# Designing a minibinder against a Sutterellaceae methylated-DNA--protein-cysteine methyltransferase

Target: MEEKSVVTMTYQTPCGELLLGTTSGALIQADWVAGWHEATVRARLNRYLGNPVFESGTDPVLEETASQLDDYFAGKRKSFDLPLRFLGTEFQTAVWDSLRKIPFGRVTTYGEIAEAIGKPKAMRAVGIAVGENPFSIIVPCHRVVGRDGSLTGYGGGFDAKRYLLNLEGIRLPSAVQQEFRF

Starting binder: MTPKEKRIMLKLAMIRQSVLVIADKLMDFEEKSDEKKKKDIDDMLKELDIIKSLLKQIRDILQ

Co-folded model of the target and the binder:
Amino acid sequence: MEEKSVVTMTYQTPCGELLLGTTSGALIQADWVAGWHEATVRARLNRYLGNPVFESGTDPVLEETASQLDDYFAGKRKSFDLPLRFLGTEFQTAVWDSLRKIPFGRVTTYGEIAEAIGKPKAMRAVGIAVGENPFSIIVPCHRVVGRDGSLTGYGGGFDAKRYLLNLEGIRLPSAVQQEFRF
Amino acid sequence: MTPKEKRIMLKLAMIRQSVLVIADKLMDFEEKSDEKKKKDIDDMLKELDIIKSLLKQIRDILQ
């Protein structure tokens, strides 16, 4: 797939800044502005879109994305209806699609995701793909926790993950950070 | 982060994605048809070329 440009817009949340991006009428990124995670998303966009040009701006998809995020943070929206385009390997895409099914206010584990995609022995690979999620909040990787209820790694950091879970009414035991390793 | 450091970071992330593509193709490899196996091997060879080129570029930046 060869796309010539990506239009980007920043979006402020109570728990961090997102970079939203579109091409050809589809949302292709909504990631936390952070060093390494930002680089991994950019690398995938470069690979799958053929080194596109990134330009600041807006368009109807970016405006609709911001509007739905506003409603989510205001407690008016529990799920997203946006034209998402996953750019990644078949395995990554399968994991990300499974994440979309986790309901607001519910959590799941990496093992349960591995079972849901028909690869129960691939839990470590699932964890890596969850950490590569290109659509923070919208594709709810923040709803993935450790088997013991512990917070695991999150691209926006533990404060962001805790904020999102609290917003959704999810109460977890005292957080024990587990390092997410590749 | 300096512009030099950002260039290296992006190249490392590109290498990482190539590694993940290879890992994806190795998953359940024995269950694939011979036709799929041959294509996946060819694709993995291309990924190795990309990784090698990116590593050389990083080495040059670090001189």

All structures here are computer models, and every effect on binding is predicted from them rather than measured.

## The middle of the binder's first helix

The binder's Arg16 lies against the target's Trp36 and pairs with its Glu132, while binder Gln17 touches target Arg44 and hydrogen-bonds to Gln92. Does replacing arginine 16 with tyrosine and glutamine 17 with glutamate outperform the starting design?

Prediction: Yes, and this mutant becomes the baseline. Tyr16 meets the target's Trp36 and Thr40 and hydrogen-bonds to Glu132. Glu17 forms a salt bridge with target Arg44, despite the like charge of Glu132 nearby. Either replacement could supply the gain.

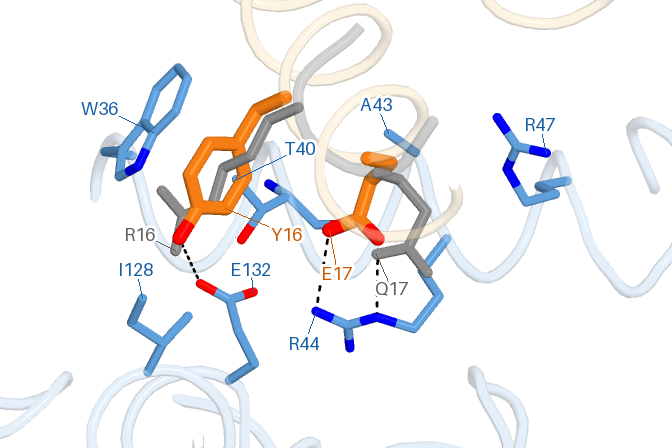
Arginine 16 to tyrosine and glutamine 17 to glutamate, with old side chains gray, new ones orange, and target residues including Trp36, Arg44 and Glu132 blue. The close-ups each come from a single predicted structure, whose polar contacts are dashed; the text follows the consensus of the predictions, so the two can differ.

Binder Leu12 touches target Trp36, and binder Val21 touches target Arg47. Would leucine 12 to phenylalanine, with valine 21 to glycine, tighten or loosen the grip?

Prediction: Loosen it greatly. Phe12 still reaches Trp36, but Gly21 only grazes the target, and binder Ser18 loses its hydrogen bond to Arg47. Glycine may also weaken the helix, though its effect is not isolated.

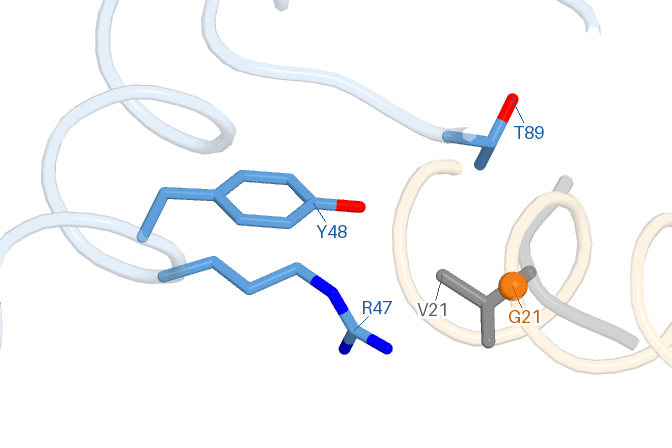
Valine 21 to glycine, near target Arg47, Tyr48 and Thr89.

Beside Leu12, binder Ala13 nestles against the target's Trp36, Ala39 and Thr40. How would leucine 12 to isoleucine, with alanine 13 to leucine, affect complex formation?

Prediction: It is strongly disfavoured. The model cannot place this mutant reliably, so its contacts are unknown. Crowding at position 13 is one possibility.

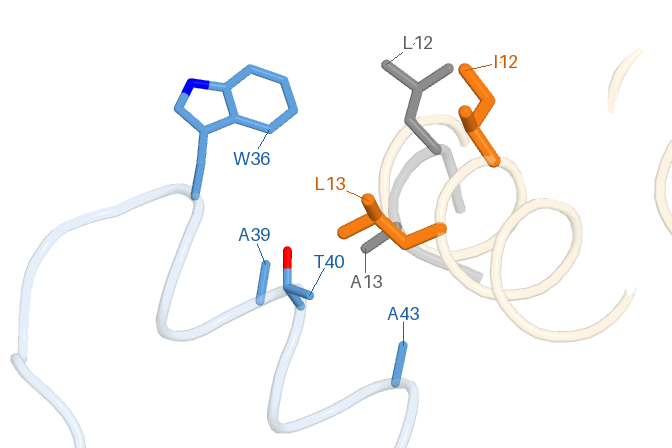
Leucine 12 to isoleucine and alanine 13 to leucine, with target Trp36, Ala39, Thr40 and Ala43.

## Around the target's Phe91, Trp36 and Arg47

Binder Met27 rests on target Phe91 and Lys119. Does methionine 27 to phenylalanine improve or worsen binding?

Prediction: It worsens it. Phe27 keeps both neighbours and adds target Ala122, so lost contact is not the explanation. A rigid ring may fit less comfortably than flexible methionine.

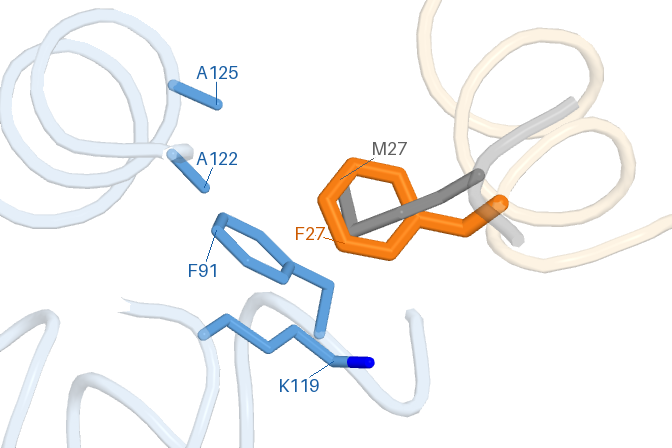
Methionine 27 to phenylalanine, near target Phe91, Lys119 and Ala122.

Binder Leu12 leans on target Trp36, and Glu47, on the binder's second helix, forms a salt bridge with target Arg47. Would you agree that leucine 12 to valine, with glutamate 47 to alanine, makes a better binder?

Prediction: Disagree; it binds far worse. Val12 still touches Trp36, but Ala47 makes no lasting contact. The missing salt bridge is a plausible cause, as is the shorter side chain at 12.

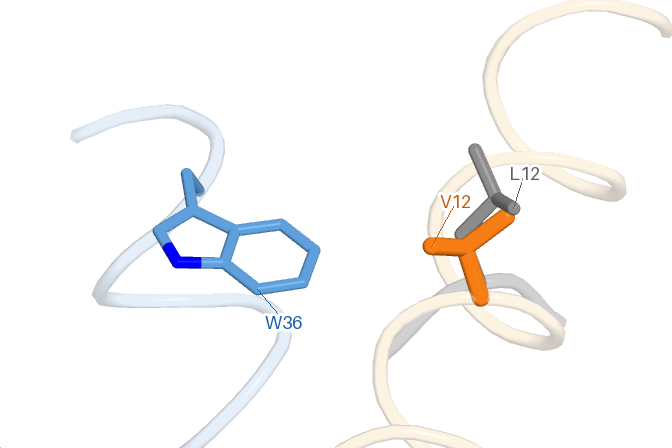
Leucine 12 to valine, beside target Trp36.

Binder Asp24 touches target Thr89 and hydrogen-bonds to the backbone of Phe91. True or false: aspartate 24 to histidine would outperform the baseline?

Prediction: True, and it becomes the baseline. His24 hydrogen-bonds to target Thr89 and lies against Phe91 and Gln92, while binder Leu10 and Met14 regain contact with target Ala43. The ring probably covers this patch better, and it removes a negative charge near target Glu90.

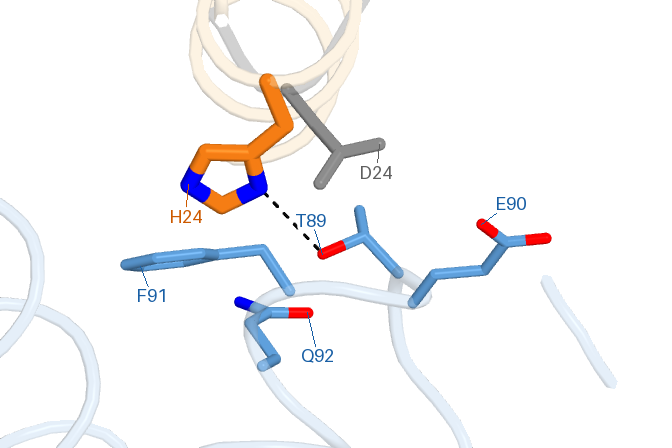
Aspartate 24 to histidine, beside target Thr89, Glu90, Phe91 and Gln92.

Binder Ala13 sits against target Trp36, Ala39 and Thr40. Does the alanine 13 to valine mutant outperform the baseline?

Prediction: No, it falls far short. Val13 keeps those neighbours, but binder Met9 loses target Gly35 and Ala39, and binder Leu10 loses Arg42. The extra bulk probably pries this end of the helix away.

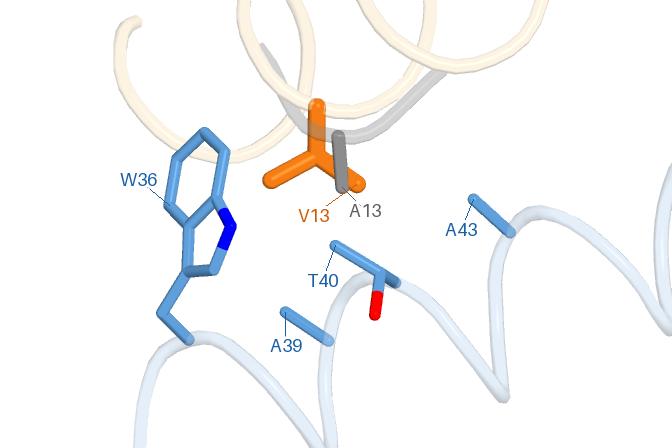
Alanine 13 to valine, facing target Trp36, Ala39 and Thr40.

Binder Ser18 only brushes target Arg47, and binder Leu20 is just within reach of target Gln92, Ile128 and Glu132. Would serine 18 to proline, with leucine 20 to glutamine, tighten or loosen the grip?

Prediction: Loosen it sharply. Both positions remain marginal. Binder Glu17 gains a hydrogen bond to target Tyr48, but Met9 and Leu10 lose contacts. Proline lacks the backbone NH a helix needs and may distort it, although Gln20 could contribute.

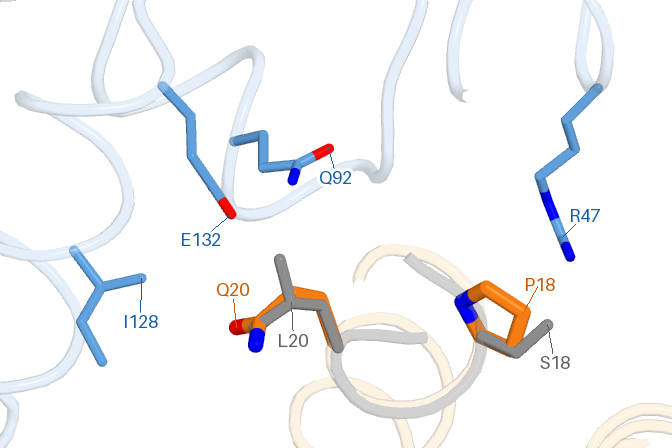
Serine 18 to proline and leucine 20 to glutamine, with target Arg47, Gln92, Ile128 and Glu132.

## The binder's second helix

Binder Ile50 has no consistent contact with the target. What would isoleucine 50 to lysine do to complex formation?

Prediction: Leave it about unchanged, so the baseline stays. Lys50 approaches the like-charged target Arg47, apparently at little cost, perhaps because it can bend toward solvent.

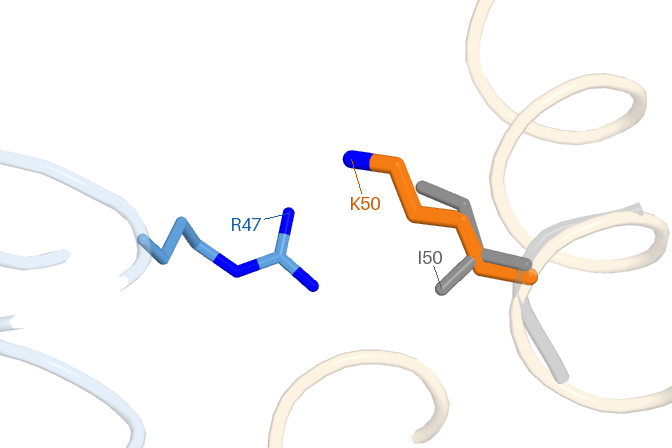
Isoleucine 50 to lysine, near target Arg47.

Binder Asp42 also makes no regular contact with the target. Does aspartate 42 to serine improve or worsen binding?

Prediction: Neither; it looks neutral and is not kept. Ser42 likewise stays clear of the target, which probably explains the indifference.

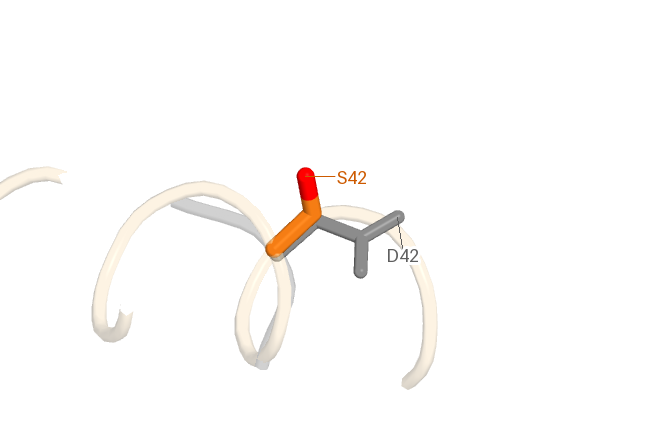
Aspartate 42 to serine, with no target residue close enough to draw.

## Along the helix facing Ala43 and Arg44

Binder Glu17 pairs with target Arg44, while binder Ser18 skims Arg47. Would you agree that glutamate 17 to tryptophan, with serine 18 to aspartate, binds better than the baseline?

Prediction: Disagree; it binds much worse. Trp17 touches target Arg44, Tyr48 and Gln92, and Asp18 forms a salt bridge with Arg47. However, the Arg44 salt bridge disappears, and binder Leu10 and Met14 leave target Ala43. The new contacts seemingly cannot repay those losses.

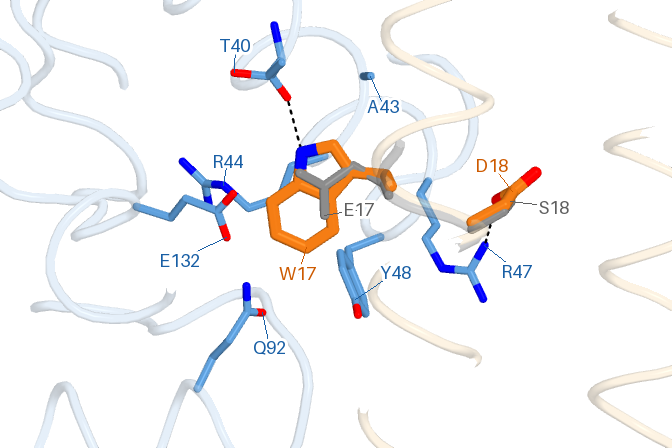
Glutamate 17 to tryptophan and serine 18 to aspartate, with target Arg44, Arg47, Tyr48 and Gln92.

Binder Met14 touches target Ala43, and binder His24 covers target Thr89, Phe91 and Gln92. True or false: methionine 14 to leucine, with histidine 24 to aspartate, would outperform the baseline?

Prediction: False, it would underperform badly. Leu14 keeps Ala43, but Asp24 gives up Gln92, and binder Leu10 loses target Arg42 and Ala43. Undoing the earlier histidine gain probably explains at least part of the drop.

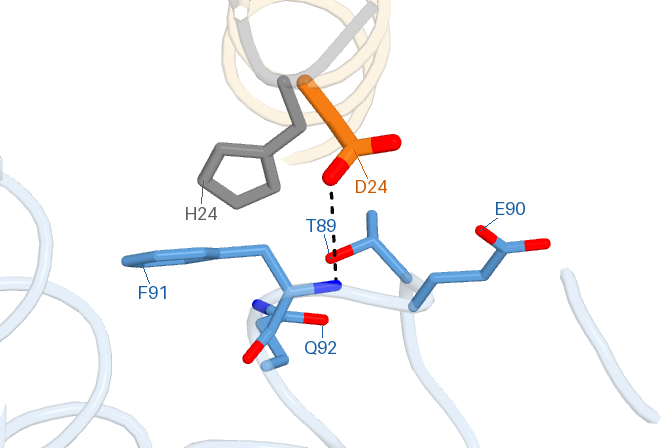
Histidine 24 to aspartate, near target Thr89, Phe91 and Gln92.

Binder Met14 rests on target Ala43, whereas Lys52, on the binder's second helix, has no persistent target contact. Does methionine 14 to threonine, with lysine 52 to alanine, outperform the baseline?

Prediction: Yes, and both replacements enter the baseline. Thr14 scarcely reaches Ala43, Ala52 stays off the target, and binder Val21 regains target Arg47. These contacts do not clearly explain the gain or show which replacement supplies it.

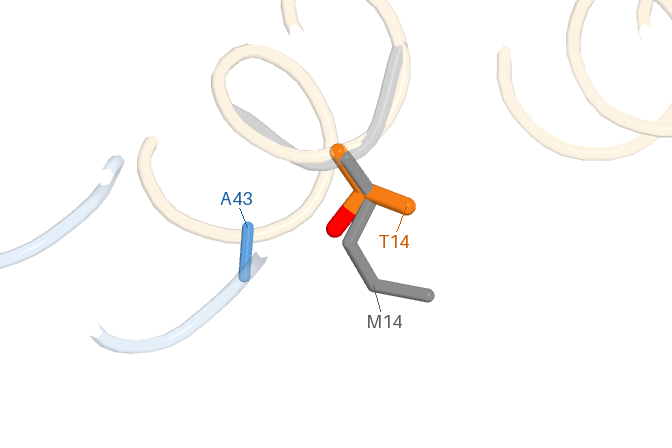
Methionine 14 to threonine, beside target Ala43.

Binder Ala13 faces target Trp36, Ala39 and Thr40, and binder Val21 meets target Arg47. Would alanine 13 to phenylalanine, with valine 21 to alanine, tighten or loosen the grip?

Prediction: Loosen it greatly. Phe13 keeps the same neighbours, but binder Leu12 and Tyr16 both lose Trp36, and Ala21 hardly reaches Arg47. Crowding at 13 would fit the valine result, though the smaller residue at 21 may add to the loss.

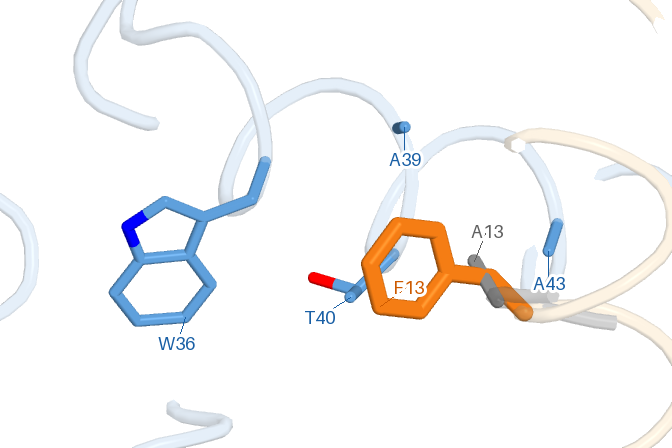
Alanine 13 to phenylalanine, facing target Trp36, Ala39 and Thr40.

Binder Thr14 grazes target Ala43, and binder His24 hydrogen-bonds to target Thr89. How would threonine 14 to tyrosine, with histidine 24 to aspartate, affect complex formation?

Prediction: It is disfavoured. Tyr14 touches Ala43 and hydrogen-bonds to target Asn46, while Asp24 returns to the Phe91 backbone and binder Leu10 again loses its contacts. Losing histidine probably outweighs anything tyrosine offers.

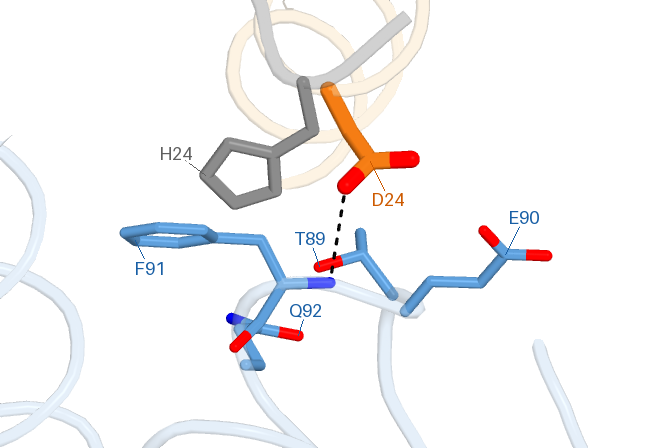
Histidine 24 to aspartate, with target Thr89, Glu90, Phe91 and Gln92.

Binder Ala13 tucks against target Trp36, Ala39 and Thr40, and binder Asp28 forms a salt bridge with target Lys119. Does alanine 13 to valine, with aspartate 28 to proline, improve or worsen binding?

Prediction: It worsens it markedly. Val13 keeps its neighbours, but binder Met9 and Leu10 again lose contacts. Pro28 trades the salt bridge for a backbone hydrogen bond to Lys119. Valine alone was very costly earlier, so proline's share is unclear.

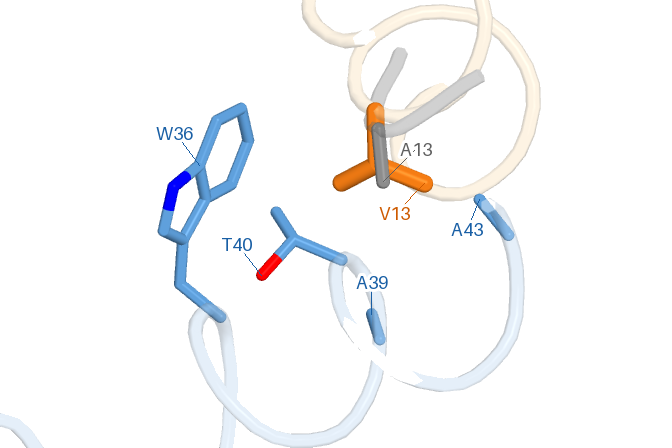
Alanine 13 to valine, with target Trp36, Ala39, Thr40 and Ala43.

## The whole interface

The best design carries Thr14, Tyr16, Glu17, His24 and Ala52. It is predicted to bind far better than the start, with a confidently modelled interface.

Final binder: MTPKEKRIMLKLATIYESVLVIAHKLMDFEEKSDEKKKKDIDDMLKELDIIASLLKQIRDILQ

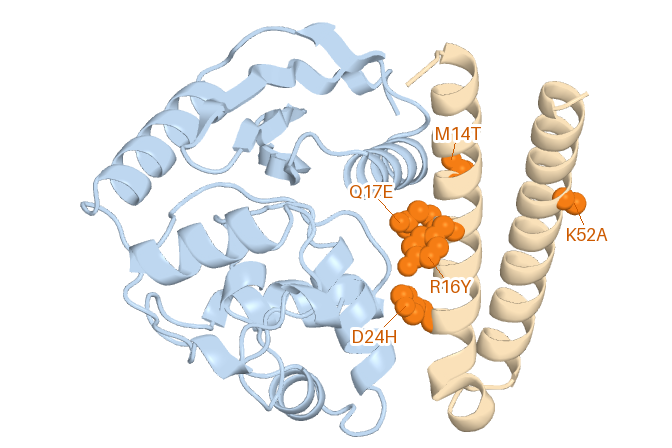
The final complex, with the target pale blue, the binder pale orange and side chains that differ from the start as orange spheres.

## What this target wants

The predictions favor a helix with nonpolar Met9, Leu10 and Leu12 against the target's Trp36-to-Ala43 stretch, and a small alanine at binder position 13. Every mutant with a larger residue there fares far worse.

Further along, they favor tyrosine at 16 against target Trp36 and Thr40, together with glutamate at 17 for target Arg44. Histidine at 24, beside target Thr89, Phe91 and Gln92, is the one gain traced to a single replacement. Flexible methionine is preferred to phenylalanine at 27.

The binder's Val21 and Glu47 engage target Arg47, and its Asp28 pairs with target Lys119. These look worth keeping, although each was changed only alongside another residue. Binder positions 42 and 50 tolerate the replacements tried.

The predictions argue against bulk at 13, aspartate at 24 and, less directly, proline or glycine within the binding helix. New contacts also deserve caution when they come at the expense of those around the target's Trp36 and Ala43.